The target is a DUF317 domain-containing protein from Streptomyces.

Target sequence: MLDLLDALGWAIVDTPEANVHATSPDGCVYVGWLPEDPSAWQRNIVWHVRVQPANGDAWVQEFGLHTPSEAVAGFLAALVTNSSR

Starting antibody Fv, with its heavy (HC) and light (LC) chains each numbered sequentially: VH: QVQLVQSGAEVKKPGSSVKVSCKASGYKFFYYSLHWVRQAPGQGLEWIGWISLIKIETEYNEKFKGKATITADESTNTAYMELSSLRSEDTAVYYCARDEGMGRLSYWGQGTLVTVSS VL: DIQMTQSPSTLSASVGDRVTITCRSSQSLLSDKGNNYLEWYQQKPGKAPKLLIYKASTLQSGVPARFSGSGSGTEFTLTISSLQPDDFATYYCFQNFGLRGTFGQGTKVEVK

The two are predicted to dock like this:
Amino acid sequence: MLDLLDALGWAIVDTPEANVHATSPDGCVYVGWLPEDPSAWQRNIVWHVRVQPANGDAWVQEFGLHTPSEAVAGFLAALVTNSSR
Amino acid sequence: QVQLVQSGAEVKKPGSSVKVSCKASGYKFFYYSLHWVRQAPGQGLEWIGWISLIKIETEYNEKFKGKATITADESTNTAYMELSSLRSEDTAVYYCARDEGMGRLSYWGQGTLVTVSS
Amino acid sequence: DIQMTQSPSTLSASVGDRVTITCRSSQSLLSDKGNNYLEWYQQKPGKAPKLLIYKASTLQSGVPARFSGSGSGTEFTLTISSLQPDDFATYYCFQNFGLRGTFGQGTKVEVK
């Protein structure tokens, strides 16, 4: 997944064994893998995706630690290949 | 290089308020949570709260709820901590610090002395 | 909230001594992934705190190897293997594994 985002020109910041931040080139999509965010364990939220559509309000999708990685990858793949997102 | 530069020292009267700023540079401000920590003269470190810019979320030490307000302005890369209804017990050095993850505070501002006296 | 208790509050030591500081948390800081989210900070008068150890035992970049951290769950130890003049300072443990962060009360290491 991250290799695809990097190839598409996304700005990716990661730290060893820590959080990963990815922002689309136009700044309209953020994807965060945030296992060390202060609220991660208490709220069980480790993925944070924010999308600002061309027309409409921004929306957010979050996933917990136990969400299958393939399901998250499927969501992200659909998101990055769909221009109406 | 990462820097956190805080506003200058303040002298305030009891009952007033103060707003301390923390200007960030050298990194993507949006990606990192910021913490505020204070230290009264001769005392230990006391955690005030954090702000997450990604999640648009704050958490506070229970002692500071209704007392402290943490905000941020992404357009200026600046975080703020406001204290209301100041008392002499609020005399302290106030620090901002960048969270690398789960309270790993690697970068700190230089501190801002707030003195509350009549 | 998670309470943090350090001991001792003050420690008198000489250069070359082995120094041990302990920290106890009221709740476990061990995550399901096996990480202990406990940090140690050093602070000198008039200066901001400096991160020494994170995740209980990982040395922060640029910190001398004489510093080490150990422990798991609710009990943690900071060790200075051979105290140097630069190590006279106050040390704090800190956690933000819980939703709200908390510091220990601090341990002052001073010249004997």
């Amino acid at each position: 997944m991250l290799d695809l985002l990097d190839a598409l020109g996304w700005a990716i910041v990661d730290t060893p064994e820590a959080n990963v931040h990815a922002t689309s080139p136009d700044g309209c999509v953020y994807v965060g893998w945030l296992p060390e965010d202060p609220s991660a364990w208490q709220r069980n939220i480790v993925w944070h995706v924010r999308v600002q559509p061309a027309n409409g309000d921004a929306w957010v999708q979050e996933f917990g630690l136990h969400t299958p990685s393939e399901a998250v990858a499927g969501f992200l793949a659909a998101l990055v290949t769909n221009s109406s997102r | 290089q990462v820097q956190l530069v805080q506003s200058g020292a303040e002298v305030k009267k009891p009952g007033s308020s103060v707003k301390v700023s923390c200007k960030a540079s050298g990194y993507k401000f949006f990606y990192y949570s910021l913490h505020w920590v204070r230290q009264a003269p001769g005392q230990g470190l006391e955690w005030i709260g954090w702000i997450s810019l990604i999640k648009i979320e704050t958490e506070y030490n229970e002692k500071f709820k209704g007392k402290a307000t943490i905000t941020a302005d992404e357009s200026t890369n600046t975080a703020y901590m406001e204290l209301s209804s100041l008392r002499s017990e609020d005399t302290a050095v106030y620090y901002c610090a960048r969270d690398e993850g789960m309270g790993r505070l690697s970068y700190w501002g230089q501190g801002t002395l707030v003195t509350v006296s009549s | 909230d998670i309470q943090m208790t350090q001991s001792p509050s003050t420690l008198s030591a000489s250069v070359g001594d082995r120094v041990t500081i302990t920290c106890r948390s009221s709740q476990s800081l061990l995550s399901d992934k096996g990480n202990n989210y406990l940090e140690w900070y050093q602070q000198k008068p008039g200066k901001a705190p400096k991160l020494l150890i994170y995740k209980a035992s990982t040395l922060q970049s640029g910190v001398p190897a004489r510093f080490s951290g150990s422990g798991s769950g609710t009990e943690f130890t900071l060790t200075i293997s051979s105290l140097q003049p630069d190590d006279f300072a106050t040390y704090y443990c800190f956690q933000n594994f819980g939703l709200r962060g908390t510091f220990g009360q601090g341990t002052k290491v001073e010249v004997k």

Every structure and outcome here is a computed prediction, with no laboratory measurement behind it.

## Variant 1

Are HC Y32D and LC Y37N predicted to make the binder stick better?

Result: No, predicted binding stays roughly where it was. LC Y37 gives up its hydrogen bond and packing with target E36, and HC Y32 its glancing contact with target V13. HC F30 also leaves target Y30. New contacts, including a salt bridge from HC R104 to target E17, may compensate. The starting design remains the parent, the best design so far.

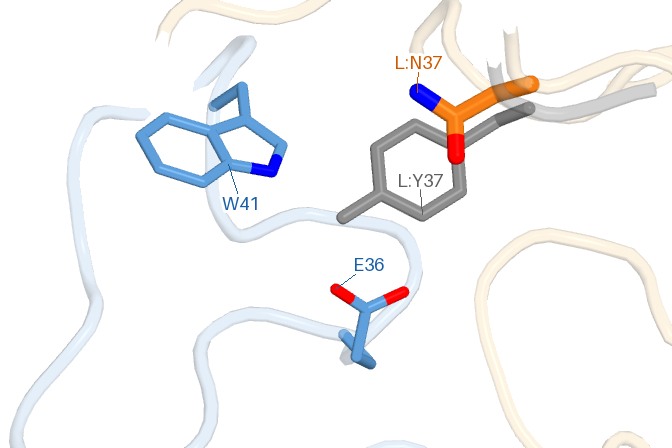
LC Y37N near target E36 and W41, with the old side chain gray, the new one orange and target residues blue. Each close-up shows one of several predicted models, with close polar atoms joined by dashes; the text goes by what most predictions agree on, which may be fewer bonds.

## Variant 2

What is the verdict on HC Y31R with LC L99I?

Result: Strongly detrimental in the prediction. In the parent, HC Y31 lies against target V13, H21 and Y30 and hydrogen-bonds to T23, while LC L99 meets target S39 and Q42. Flexible, charged arginine may suit the tyrosine's niche poorly, but the variant cannot be placed reliably on the target, and neither substitution is tested alone.

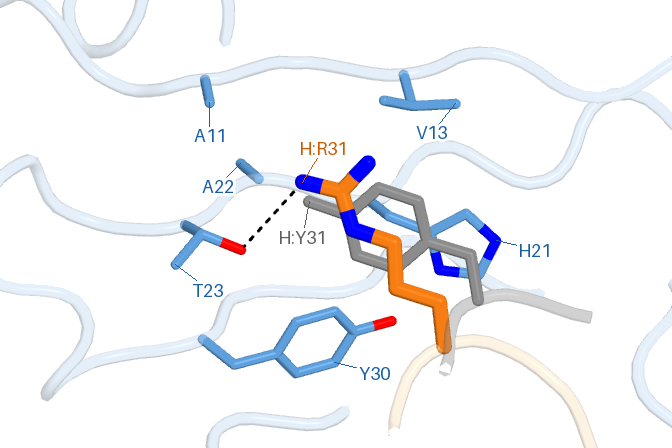
HC Y31R among target V13, H21, T23 and Y30.

## Variant 3

What happens to affinity when HC G101S and LC L99V are introduced?

Result: Predicted affinity holds steady. HC S101 hydrogen-bonds to target E36, which glycine only grazes. The shorter LC V99 keeps target Q42 but loses S39, and HC W50 leaves target P38. Gains and losses may cancel.

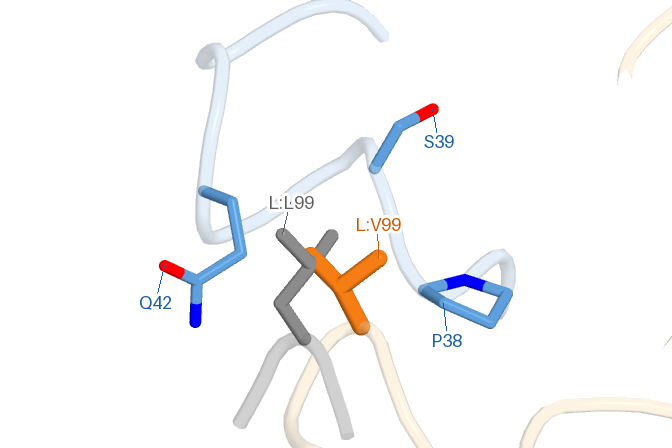
LC L99V beside target P38, S39 and Q42.

## Variant 4

Does LC F97Y improve the binder's predicted hold?

Result: No, modelled binding is about the same. Either ring rests against target W41. A new backbone hydrogen bond to target Q42 and contacts elsewhere with target E17 bring no clear benefit, so the parent is unchanged.

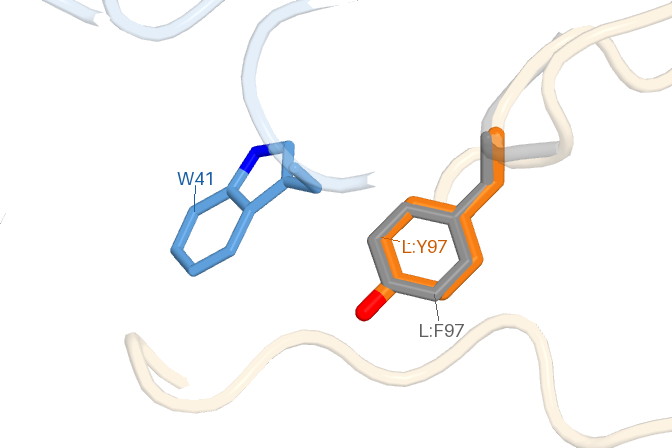
LC F97Y beside target W41.

## Variant 5

What is the verdict on LC N96L?

Result: Beneficial for predicted binding, and this variant becomes the parent. Asparagine only brushes target P38, whereas leucine packs against it, probably because a nonpolar side chain suits proline's hydrocarbon ring. HC S33 also gains packing with target P38 and a hydrogen bond to D37. The improvement comes despite HC K55 losing its salt bridge to target D37, and LC S31 and D32 leaving target W41.

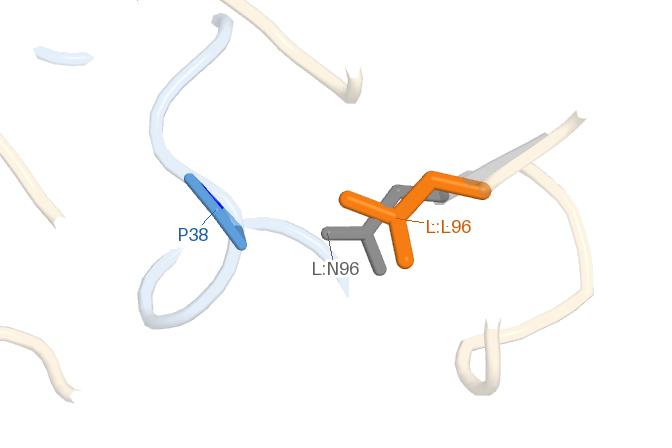
LC N96L beside target P38.

## Variant 6

How does affinity respond to HC F30L?

Result: Computed affinity holds steady. Phenylalanine lies against target Y30 and R50, while leucine finds no lasting contact. That packing appears dispensable, though the parent keeps its phenylalanine.

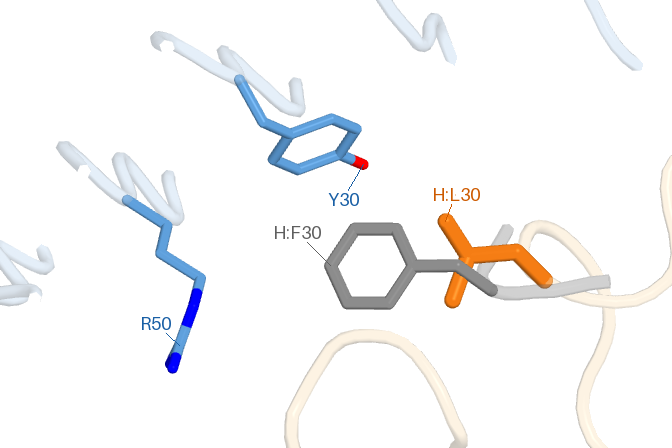
HC F30L near target Y30 and R50.

## Variant 7

Is HC F30L with LC Y37S expected to strengthen binding?

Result: No, it makes predicted binding worse. HC L30 only skims target R50, and LC S37 loses the tyrosine's hydrogen bond to target E36 and its packing against E36 and W41. Since HC F30L alone is neutral, the small serine is the likelier cause. Variant 1 tolerates LC Y37N, however, so the tyrosine's value seems to depend on its surroundings.

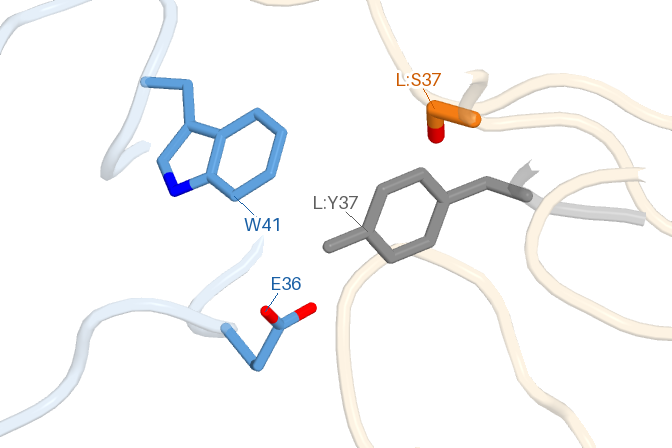
LC Y37S near target E36 and W41.

## Variant 8

What is the verdict on LC F97Y with LC L99G?

Result: Beneficial in the prediction, and both substitutions join the parent. LC Y97 stays against target W41 and adds a backbone hydrogen bond to it, while LC G99 retains little of leucine's contact with target Q42. Glycine may let the loop settle more favorably. LC F97Y alone is neutral in the starting design, but neither substitution is isolated here.

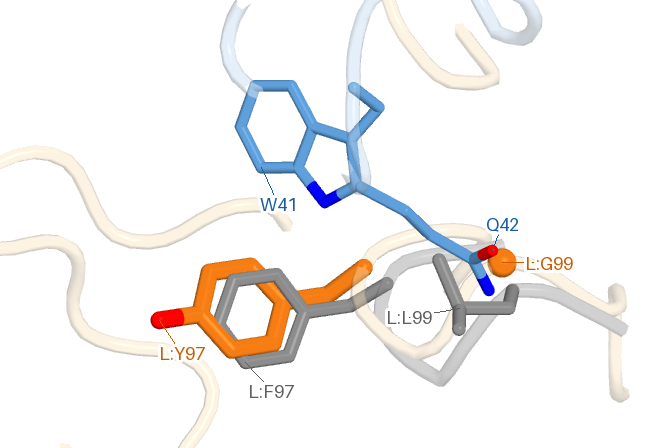
LC F97Y and L99G with target W41 and Q42.

## Variant 9

What happens to affinity with HC L53T and LC N35K?

Result: Predicted affinity rises, making this the new parent. LC N35 scarcely reaches target E36, whereas the longer, positive lysine forms a salt bridge with target E17. HC position 53 has no stable target contact before or after, though framework residue HC E74 gains a salt bridge to target R50. Charge pairing plausibly helps, but the credit belongs to the two substitutions together.

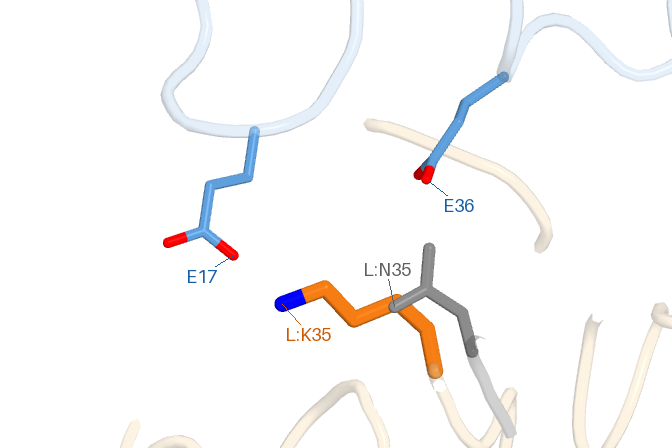
LC N35K near target E17 and E36.

## Variant 10

Do HC Y31L and HC D99E make the modelled binder stick better?

Result: No, predicted binding is far worse, and no trustworthy arrangement of the complex emerges. Leucine lacks the ring and hydroxyl that HC Y31 uses against target V13, H21, Y30 and T23. Glutamate lengthens a side chain already touching target P38 and might crowd it. Either substitution could be responsible.

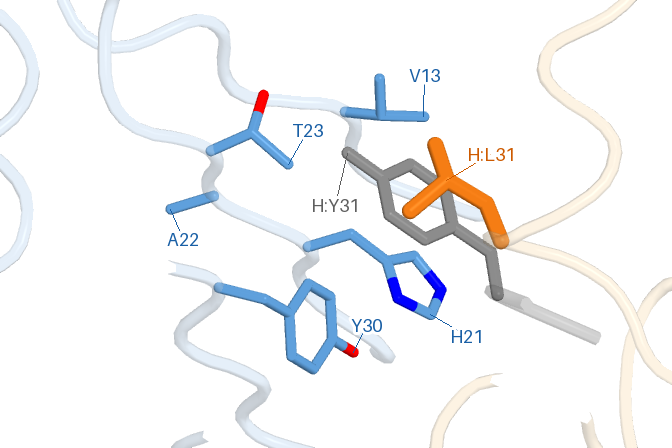
HC Y31L among target V13, H21, T23 and Y30.

## Variant 11

What is the verdict on HC F30L with LC Y97F?

Result: Neutral for predicted binding, so the parent stands. HC L30 again gives up the packing against target Y30 and R50. LC F97 keeps both the packing and the backbone hydrogen bond with target W41. The hydroxyl therefore seems unnecessary, which hints that LC L99G contributes to the gain in variant 8.

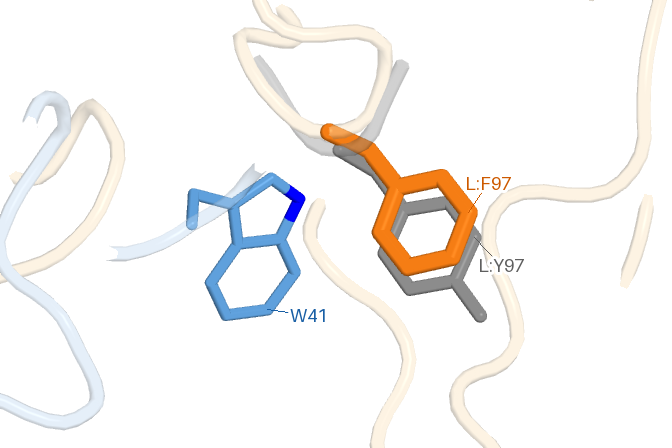
LC Y97F beside target W41.

## Variant 12

What do HC Y32F and LC Y37F do to affinity?

Result: Predicted affinity falls. HC F32 settles against target T15, which the tyrosine only grazes. LC F37 still meets target E36 and W41 but cannot donate the hydrogen bond to E36. That loss may matter in this parent, even with a new salt bridge from LC K35 to target E36, although HC Y32F could also contribute.

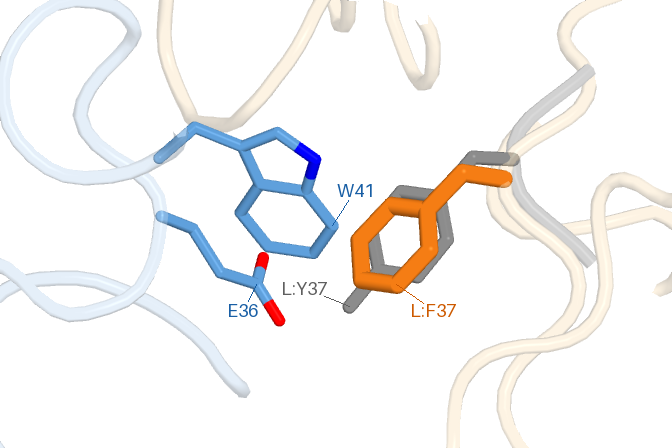
LC Y37F near target E36 and W41.

## Variant 13

Are HC S52Y and HC M102H predicted to tighten binding?

Result: No, they make computed binding much worse. In the parent, HC S52 hydrogen-bonds to target S39, while HC M102 nestles against target E36, P38 and W41 and bonds backbone to backbone with E36. Bulky tyrosine may not fit the serine's space, and histidine is more rigid and polar than methionine. The variant's placement is too uncertain to check either idea.

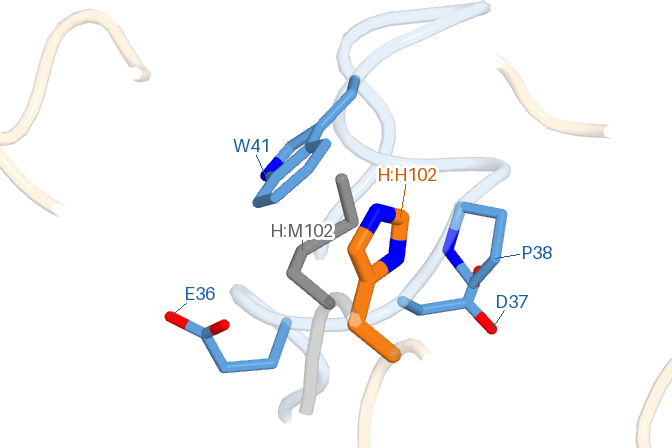
HC M102H among target E36, D37, P38 and W41.

## Variant 14

What is the verdict on HC D99S with HC R104L?

Result: Detrimental to predicted binding. HC S99 loses the aspartate's contact with target P38, and HC S33 lets go of target D37 and P38. HC L104 trades arginine's hydrogen bond to the target P16 backbone for packing against P16 and E17. The losses around target P38 may outweigh that new packing.

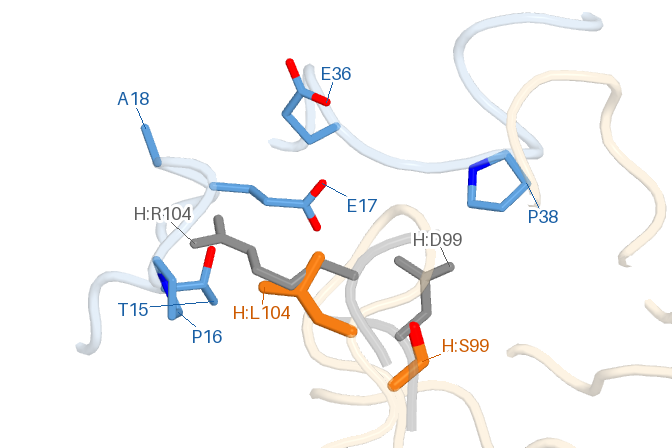
HC R104L and D99S near target P16, E17, E36 and P38.

## Variant 15

What happens to affinity when HC D99S is introduced alone?

Result: Predicted affinity falls sharply. Contact with target P38 again disappears, as do the HC S33 contacts with target D37 and P38. Aspartate may both touch the proline and hold neighboring binder residues in place. The milder drop in variant 14 suggests that HC R104L partly offsets the damage.

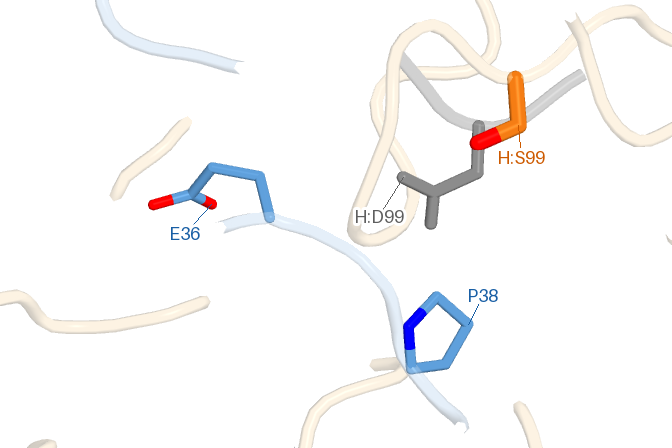
HC D99S near target E36 and P38.

## The best design

Variant 9 is the best overall, with predicted binding far better than at the start. It carries HC L53T and LC N35K, N96L, F97Y and L99G.

Final sequence: VH: QVQLVQSGAEVKKPGSSVKVSCKASGYKFFYYSLHWVRQAPGQGLEWIGWISTIKIETEYNEKFKGKATITADESTNTAYMELSSLRSEDTAVYYCARDEGMGRLSYWGQGTLVTVSS VL: DIQMTQSPSTLSASVGDRVTITCRSSQSLLSDKGKNYLEWYQQKPGKAPKLLIYKASTLQSGVPARFSGSGSGTEFTLTISSLQPDDFATYYCFQLYGGRGTFGQGTKVEVK

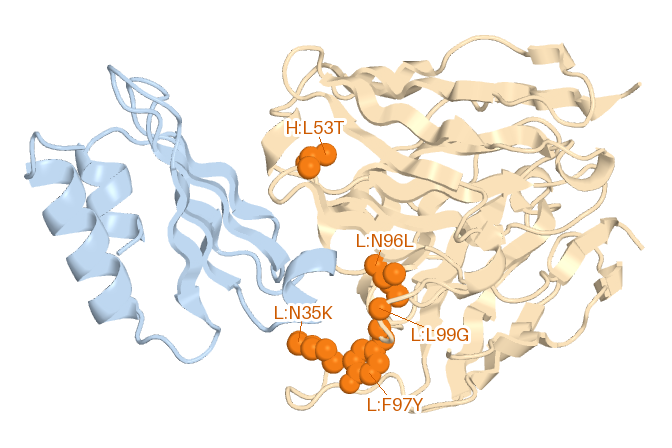
The final complex, with the target pale blue, the binder pale orange and side chains that differ from the start as orange spheres.

## What this target wants

The predictions favor a close fit around the target's stretch from E36 to W41. Target P38 is best served by nonpolar leucine at LC 96 and aspartate at HC 99, both supported by single substitutions, with HC S33, W50 and M102 alongside. Target E36 takes a hydrogen bond from LC Y37, a salt bridge from LC K55 and a backbone hydrogen bond from HC M102. Target W41 accepts either phenylalanine or tyrosine at LC 97.

Paired substitutions also suggest keeping tyrosine at HC 31 for the patch around target H21, a small hydrogen-bonding residue at HC 52 for target S39, lysine at LC 35 for target E17, and glycine at LC 99. HC 30 tolerates leucine.

The predictions argue most directly against serine at HC 99. Replacing HC Y31, lengthening HC D99, putting rings at HC 52 and 102, or changing LC Y37 to serine or phenylalanine also looks risky, although each is tested only alongside another substitution.